Designing a minibinder against the flagellar chaperone FliS

The binder covered a largely helical surface of FliS, a flagellar export chaperone from Eubacteriales, where hydrophobic side chains lay among charged ones. The structures and the effects on binding described here were computed, so they are plausible estimates and not measurements.

The target sequence was: MINPYSEYKKQSVTTMTPVEVVIKLYSEIERQLAIAISSVEAKDNMKANAAFIKAEDCIDALRESLDMSIPISQELERYYIFFYKEIVKANVSKDCAEVKKIIPLVGELRDAFTQISQMTRAEIEEQDAKNHKKKGAV

The starting design, a helical minibinder of 81 residues, was: SLLEKAIKMLVDIASKVEGDDIDEEGLEEAADDLIALLKEYKDELADDDDDDDDDFAQFADPAALVGYLAALVYHYRRRRR

Computed backbone of the complex, before any changes:
Amino acid sequence: MINPYSEYKKQSVTTMTPVEVVIKLYSEIERQLAIAISSVEAKDNMKANAAFIKAEDCIDALRESLDMSIPISQELERYYIFFYKEIVKANVSKDCAEVKKIIPLVGELRDAFTQISQMTRAEIEEQDAKNHKKKGAV
Amino acid sequence: SLLEKAIKMLVDIASKVEGDDIDEEGLEEAADDLIALLKEYKDELADDDDDDDDDFAQFADPAALVGYLAALVYHYRRRRR
């Protein structure tokens, strides 16, 4: 019945932070777009379509995860809408020129979130150890 | 330029986090300053790139800054309260 990290506010658990979820979704978008591009080049339109749709689904999940009370989330949503529109266009036209440019852009976002996630993870665990209550951070 | 100002503010925030001793008032002020600078940067870019002939550049140029600001703001707003 006792939460080992708890006392602070905390029903805290050791789960993935919102940043870590975003990182995974960015990685999956990059992977699916690479598969889609290769599939278009191989003239495998069924496989290309499936990969594009999976990338679109990841973007939908990213948009659902946004906390719109935070001002920067509006700019992130503009990025996600742009990615979504270009992915849909590429799937319809089977022209991957713009999607090839989008992949490194998603990677830049992922790299930035990765750096913060690594720092915040270590910082959170250090804080919990000081508290001696095993408070999980969220 | 505006981008240089944003980079200097990122360096300042990173040094406060690296210092191990997070000053909540100083961090909140820096985060507010970064949010304001980002809004100004976006407005400047949007006015110049309202045409659709280079939409990719509008997103590509500030992407690293936007990602860094977003992740920092998510982290420090949550820790604030």

Each round altered the reference, meaning the best design so far, and was judged against it. Changes always refer to binder positions.

Round 1 combined A14K, K42R and Y74M, and predicted affinity fell. In the starting design, the binder's Lys42 formed a salt bridge with the target's Glu75, and its Tyr74 lay against the target's Ile70 and hydrogen-bonded to Ser73. Position 14 had no consistent contact. The variant could not be placed reliably on the target, so contacts offered no explanation, and it was dropped.

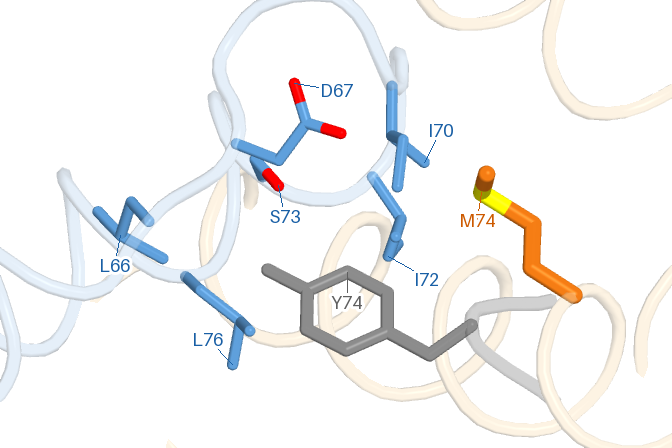
Y74M is overlaid on the earlier pose near the target's Ile70, Ile72 and Ser73, with the old side chain gray, the new one orange and target residues blue. In every panel, a dashed line is a polar contact in that particular model; the text counts only contacts that most of the models share.

Round 2 paired E18F with Y74M and was predicted to destabilize the complex. The binder's Glu18, in its first helix, had made no lasting contact, and the variant's position on the target was again uncertain. Both failures shared the loss of Tyr74, but neither tested it alone. The starting design remained the reference.

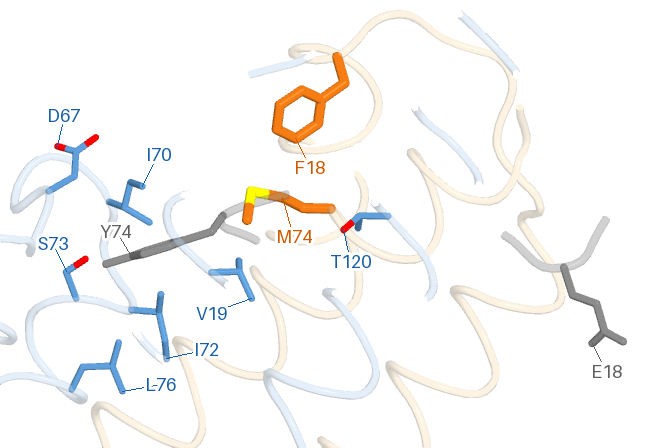
Y74M and E18F are overlaid on the earlier pose, with the target's Val19, Ile70, Ser73 and Thr120.

With G19A, Y74M and H75E in round 3, predicted affinity rose. The binder's Met74, in the third helix, left Ile70 and Ser73 for a hydrophobic patch formed by the target's Pro18, Val19 and Phe113, which plausibly suited a flexible, nonpolar side chain. The binder's Glu75 stayed against the target's Thr120 but lost the histidine's hydrogen bond to Glu123, while position 19 remained out of contact. Methionine evidently could work at 74 in the right company, although no single change could be credited. All three were carried forward.

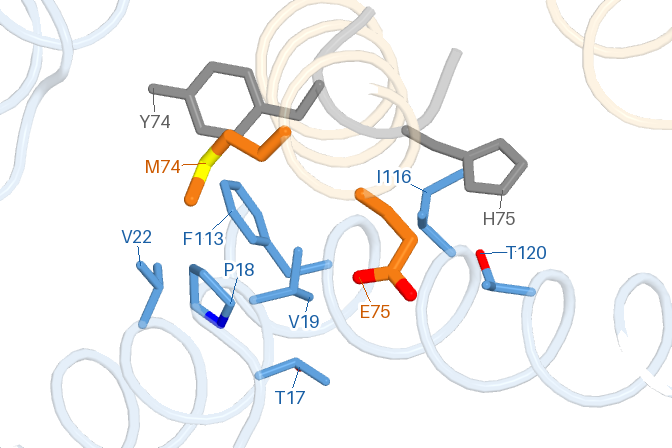
Y74M and H75E are shown with the target's Pro18, Val19, Phe113 and Thr120.

Round 4 introduced K42Q and A70I, and predicted affinity fell sharply. Glutamine lacked the charge that had paired the binder's Lys42 with the target's Glu75. Isoleucine may also have been too bulky where the binder's Ala70 had nestled against the target's Ile72 and Phe113. Without a dependable model of the complex, both ideas stayed tentative, and the reference was unchanged.

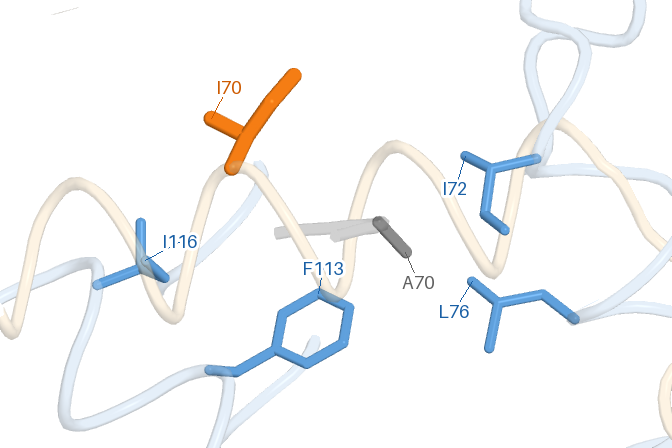
A70I is overlaid on the earlier pose among the target's Ile72, Leu76, Phe113 and Ile116.

Y68F and L69F, in round 5, left predicted affinity about the same. The binder's Tyr68 had covered the target's Ala112, Gln115 and Ile116, whereas phenylalanine kept only Ile116. At 69, phenylalanine met the target's Ile72 as leucine had. A new hydrogen bond from the binder's Gln58 to the target's Arg78 may have offset the losses. Neither change was kept.

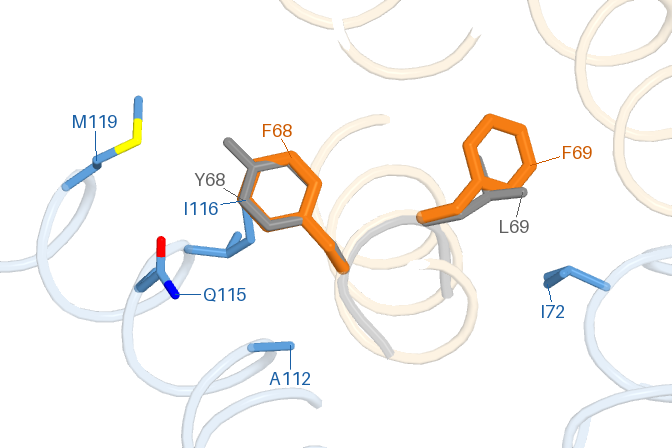
Y68F and L69F are shown with the target's Ile72, Ala112, Gln115 and Ile116.

Round 6 tested F56M alone, and predicted affinity held roughly steady. Methionine rested against the target's Phe82 and Lys101 just as phenylalanine had, suggesting that this site accepted nonpolar bulk with or without a ring. The reference retained Phe56.

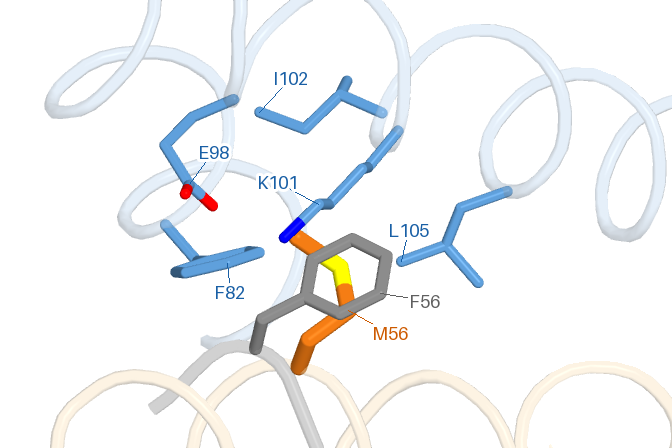
F56M is shown with the target's Phe82 and Lys101.

In round 7, K39R and K42R were predicted to stabilize the complex. On the binder's second helix, Lys39 had lacked a regular partner, but Arg39 formed a salt bridge with the target's Glu75. The binder's Arg42 preserved its bridge to that glutamate and now also leaned against the target's Arg78, despite their shared charge. Arginine's long reach and broad, flat tip probably suited both arrangements. The pair entered the reference.

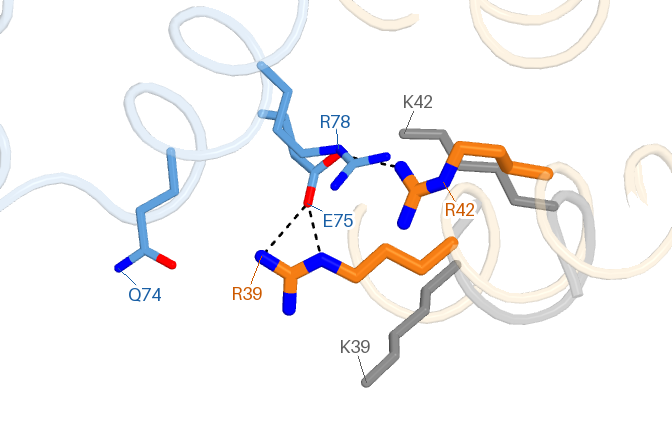
K39R and K42R are shown with the target's Gln74, Glu75 and Arg78.

Round 8 brought A60Y and A71Y, and predicted affinity decreased steeply. The binder's Ala60 had only grazed the target's Leu105 and Glu108, while its Ala71 sat against the target's Phe113 and Ile116. A tyrosine ring at that close approach may have forced the helices apart, but no trustworthy placement emerged to show which change was responsible. Both were discarded.

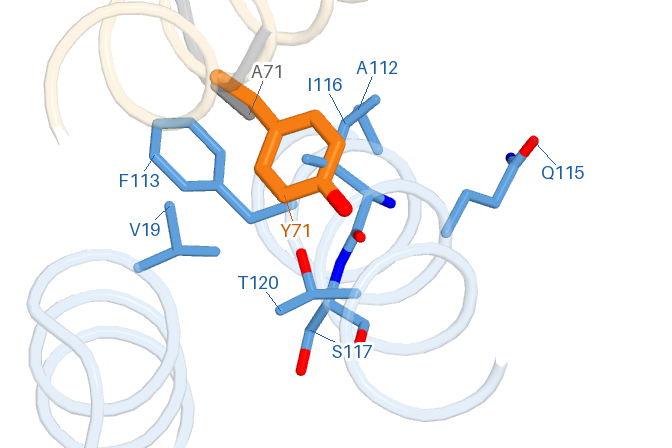
A71Y is overlaid on the earlier pose beside the target's Phe113 and Ile116.

E18F was tried by itself in round 9, and predicted affinity increased. Where glutamate had found no stable partner, the binder's Phe18 lay against the target's Ile116 and Met119. The gain probably came from covering this hydrophobic surface with an aromatic ring, and the change was kept. Its earlier failure alongside Y74M showed how little a combined test can reveal about one member.

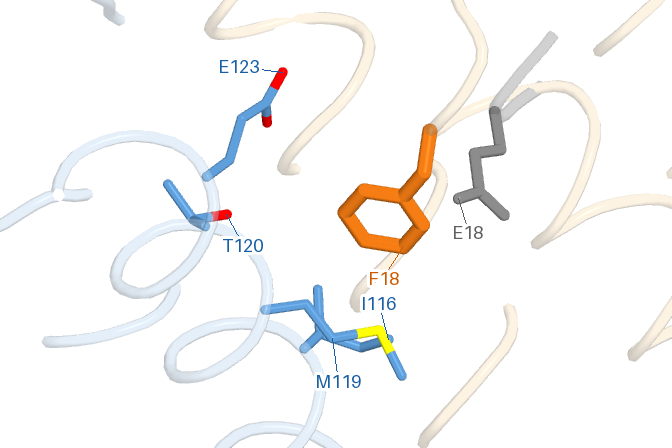
E18F is shown with the target's Ile116, Met119 and Thr120.

Round 10 combined A14K, I35V and A60K, which together were predicted to stabilize the complex. The binder's Lys14 reached the target's Met119, presumably using the hydrocarbon part of its side chain. Valine at 35 preserved isoleucine's contacts with the target's Pro71, Ile72 and Glu75. The binder's Lys60 turned a marginal contact with the target's Glu108 into close packing and a salt bridge. Either lysine could have helped, and all three changes passed into the reference.

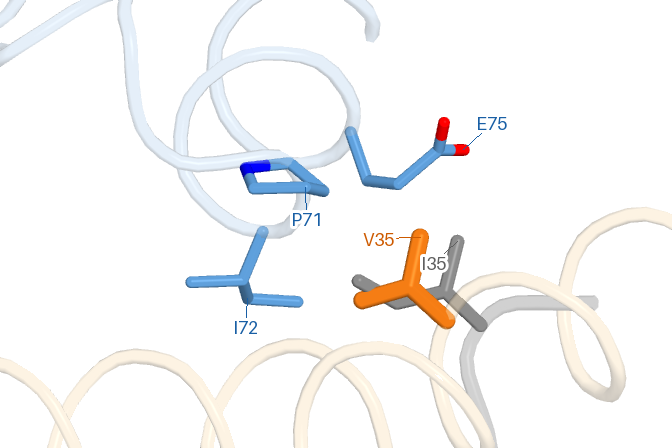
I35V is shown with the target's Pro71, Ile72 and Glu75.

After D32N, L69A and R79A in round 11, predicted affinity fell a long way. The binder's Asn32 only brushed the target's Pro71, where aspartate had rested against it. Alanine at 69 still met the target's Ile72, though with less nonpolar surface to offer, and alanine at 79 gave up the salt bridge to the target's Glu123. These losses may have added up, and the variant was set aside.

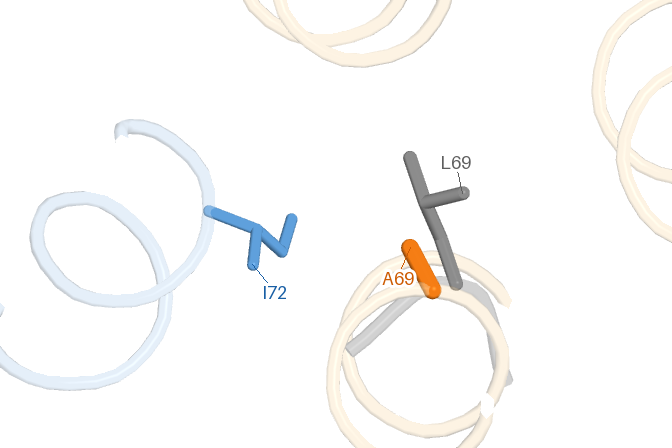
L69A is shown beside the target's Ile72.

Round 12 made the single change R39K, and predicted affinity decreased. Lysine still touched the target's Glu75, but lost arginine's salt bridge to it and the hydrogen bond to the target's Gln74. The binder's Asp32, Val35 and Lys60 also lost packing contacts. Positive charge alone seemed insufficient here, probably because arginine reached farther and offered more hydrogen-bond donors. Arg39 stayed.

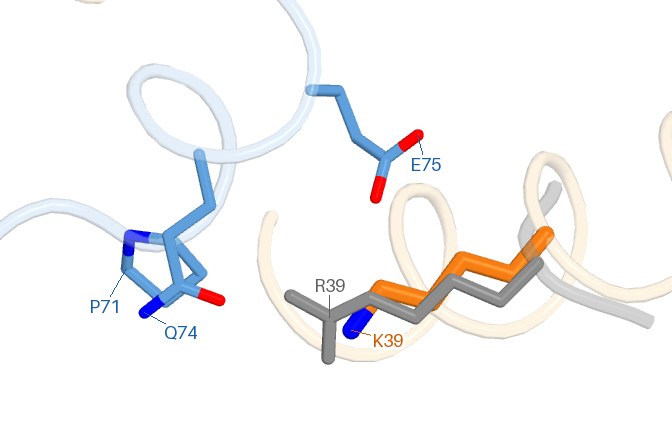
R39K is shown with the target's Pro71, Gln74 and Glu75.

V66W, V73W and M74L, in round 13, were predicted to destabilize the complex. Tryptophan at 66 kept the target's Glu75 and Tyr79 but lost Leu76, while tryptophan at 73 gained no partners beyond the target's Ile70 and Ile72. The binder's Met74 had by then also been touching the target's Val22, but leucine reached neither that residue nor Phe113. Methionine's length may therefore have mattered, although its share was not isolated. The reference stood.

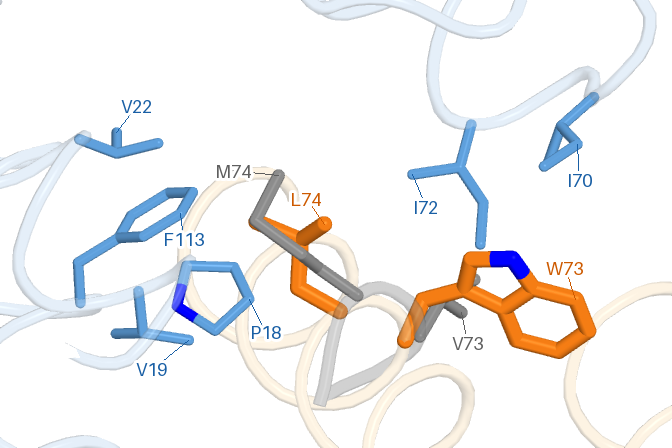
M74L and V73W are shown with the target's Pro18, Val19, Val22, Ile70, Ile72 and Phe113.

Round 14 introduced R42E, A64L and V66I, with a large fall in predicted affinity. The binder's Glu42 gained a salt bridge to the target's Arg78 but now faced a like charge in the target's Glu75, and the binder's Arg39 lost its hydrogen bond to the target's Gln74. Leucine at 64 made fuller contact with the target's Ala112 than alanine had, and isoleucine at 66 traded the target's Leu76 for Ile72. Charge reversal was a plausible culprit, but the added bulk could also have shifted the binder. None of these changes survived.

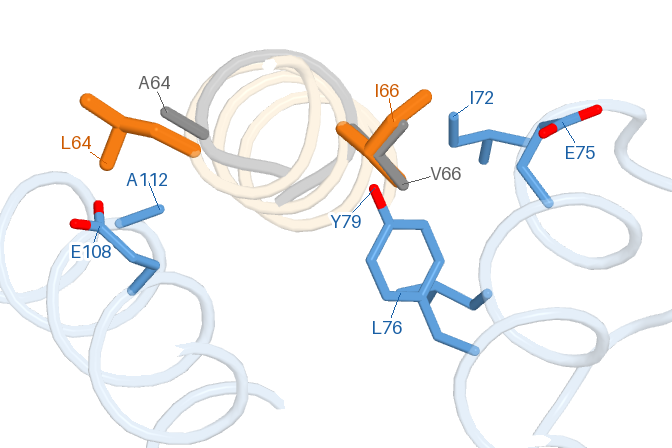
V66I and A64L are shown with the target's Ile72, Glu75, Leu76, Tyr79 and Ala112.

Predicted affinity rose with Y68L and R78Y in round 15. The binder's Leu68 kept tyrosine's contacts with the target's Ala112, Gln115 and Ile116, though not its hydrogen bond to Gln115. The binder's Tyr78 lay over the target's Thr17 and Pro18, as arginine had, and a ring may have fitted the proline better. Elsewhere, the binder's Gln58 hydrogen-bonded to the target's Arg78 and its Ala63 met the target's Glu108. The contacts did not single out a cause, and both changes were adopted.

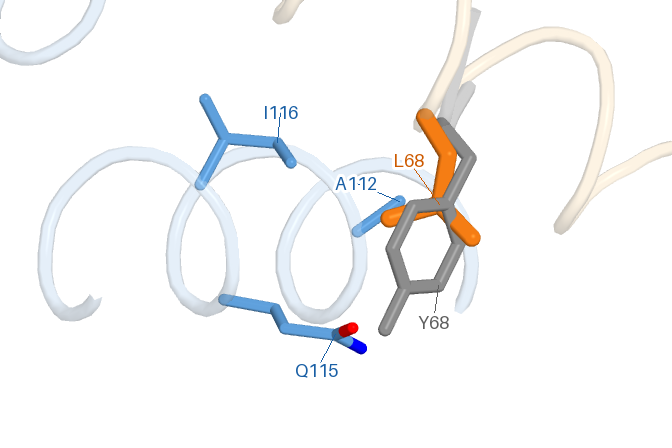
Y68L is shown with the target's Ala112, Gln115 and Ile116.

Round 16 tried D32E, F59K and V73T, and predicted affinity decreased. The binder's Phe59 had lain against the target's Arg78, Tyr79 and Phe82, with a backbone hydrogen bond to Tyr79, and lysine maintained none of this. Threonine at 73 kept the target's Ile70 but lost Ile72, while glutamate at 32 still met the target's Pro71. Removing hydrophobic contact, especially the ring at 59, was the likeliest explanation. The variant was not retained.

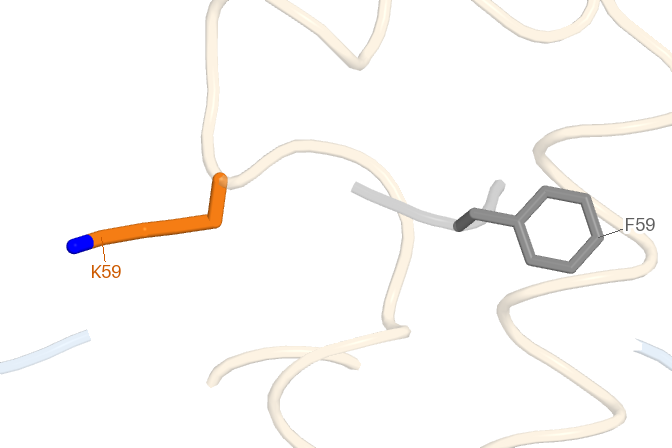
F59K is shown with the old binder overlaid on the new pose, and no target residue near enough to draw.

With D20G, A31S and D33E in round 17, predicted affinity was essentially unchanged. The binder's positions 20, in a loop, and 33, in the second helix, stayed out of regular contact, and its Ser31 merely skimmed the target's Ile72. These sites probably lay too far to the edge to matter much, and the reference was left as it was.

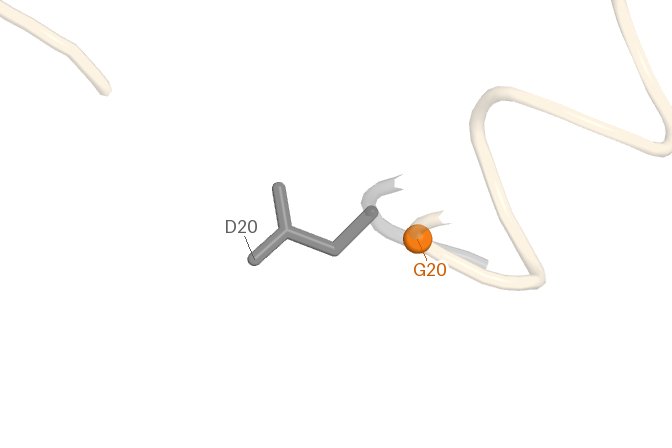
D20G is shown with no target residue near enough to draw.

The best design overall was the reference from round 15, which carried A14K, E18F, G19A, I35V, K39R, K42R, A60K, Y68L, Y74M, H75E and R78Y. Its interface was modelled with confidence, and its predicted affinity had risen far above that of the starting design.

Its sequence was: SLLEKAIKMLVDIKSKVFADDIDEEGLEEAADDLVALLREYRDELADDDDDDDDDFAQFKDPAALVGLLAALVMEYRYRRR

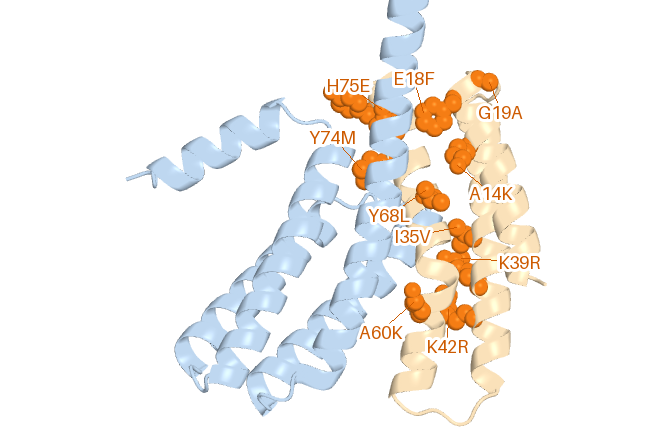
The whole final complex is shown with the target pale blue, the binder pale orange and side chains that differ from the start as orange spheres.

The predictions favored a binder whose third helix laid nonpolar side chains along FliS. These included phenylalanine or methionine at 56, phenylalanine at 59 and valine at 66 around the target's Tyr79 and Phe82, and Leu69 and Val73 against the target's Ile72. The binder's Leu68 covered the target's Ala112 and Ile116, its Met74 reached the patch around the target's Val19 and Phe113, and its Tyr78 lay on the target's Pro18. From the first helix, a phenylalanine at 18 extended the coverage to the target's Met119.

Around this core, the predictions favored positive binder residues facing the target's glutamates: arginines at 39 and 42 for Glu75, lysine at 60 for Glu108 and arginine at 79 for Glu123. Arg39 and Phe18 had the firmest support, since each was tested alone. On the weaker evidence of combined changes, the things to avoid were enlarging the binder's Ala70, Ala71 or Val66, removing the positive charge at 42 or 79, and putting smaller or polar side chains at 59, 69 or 73.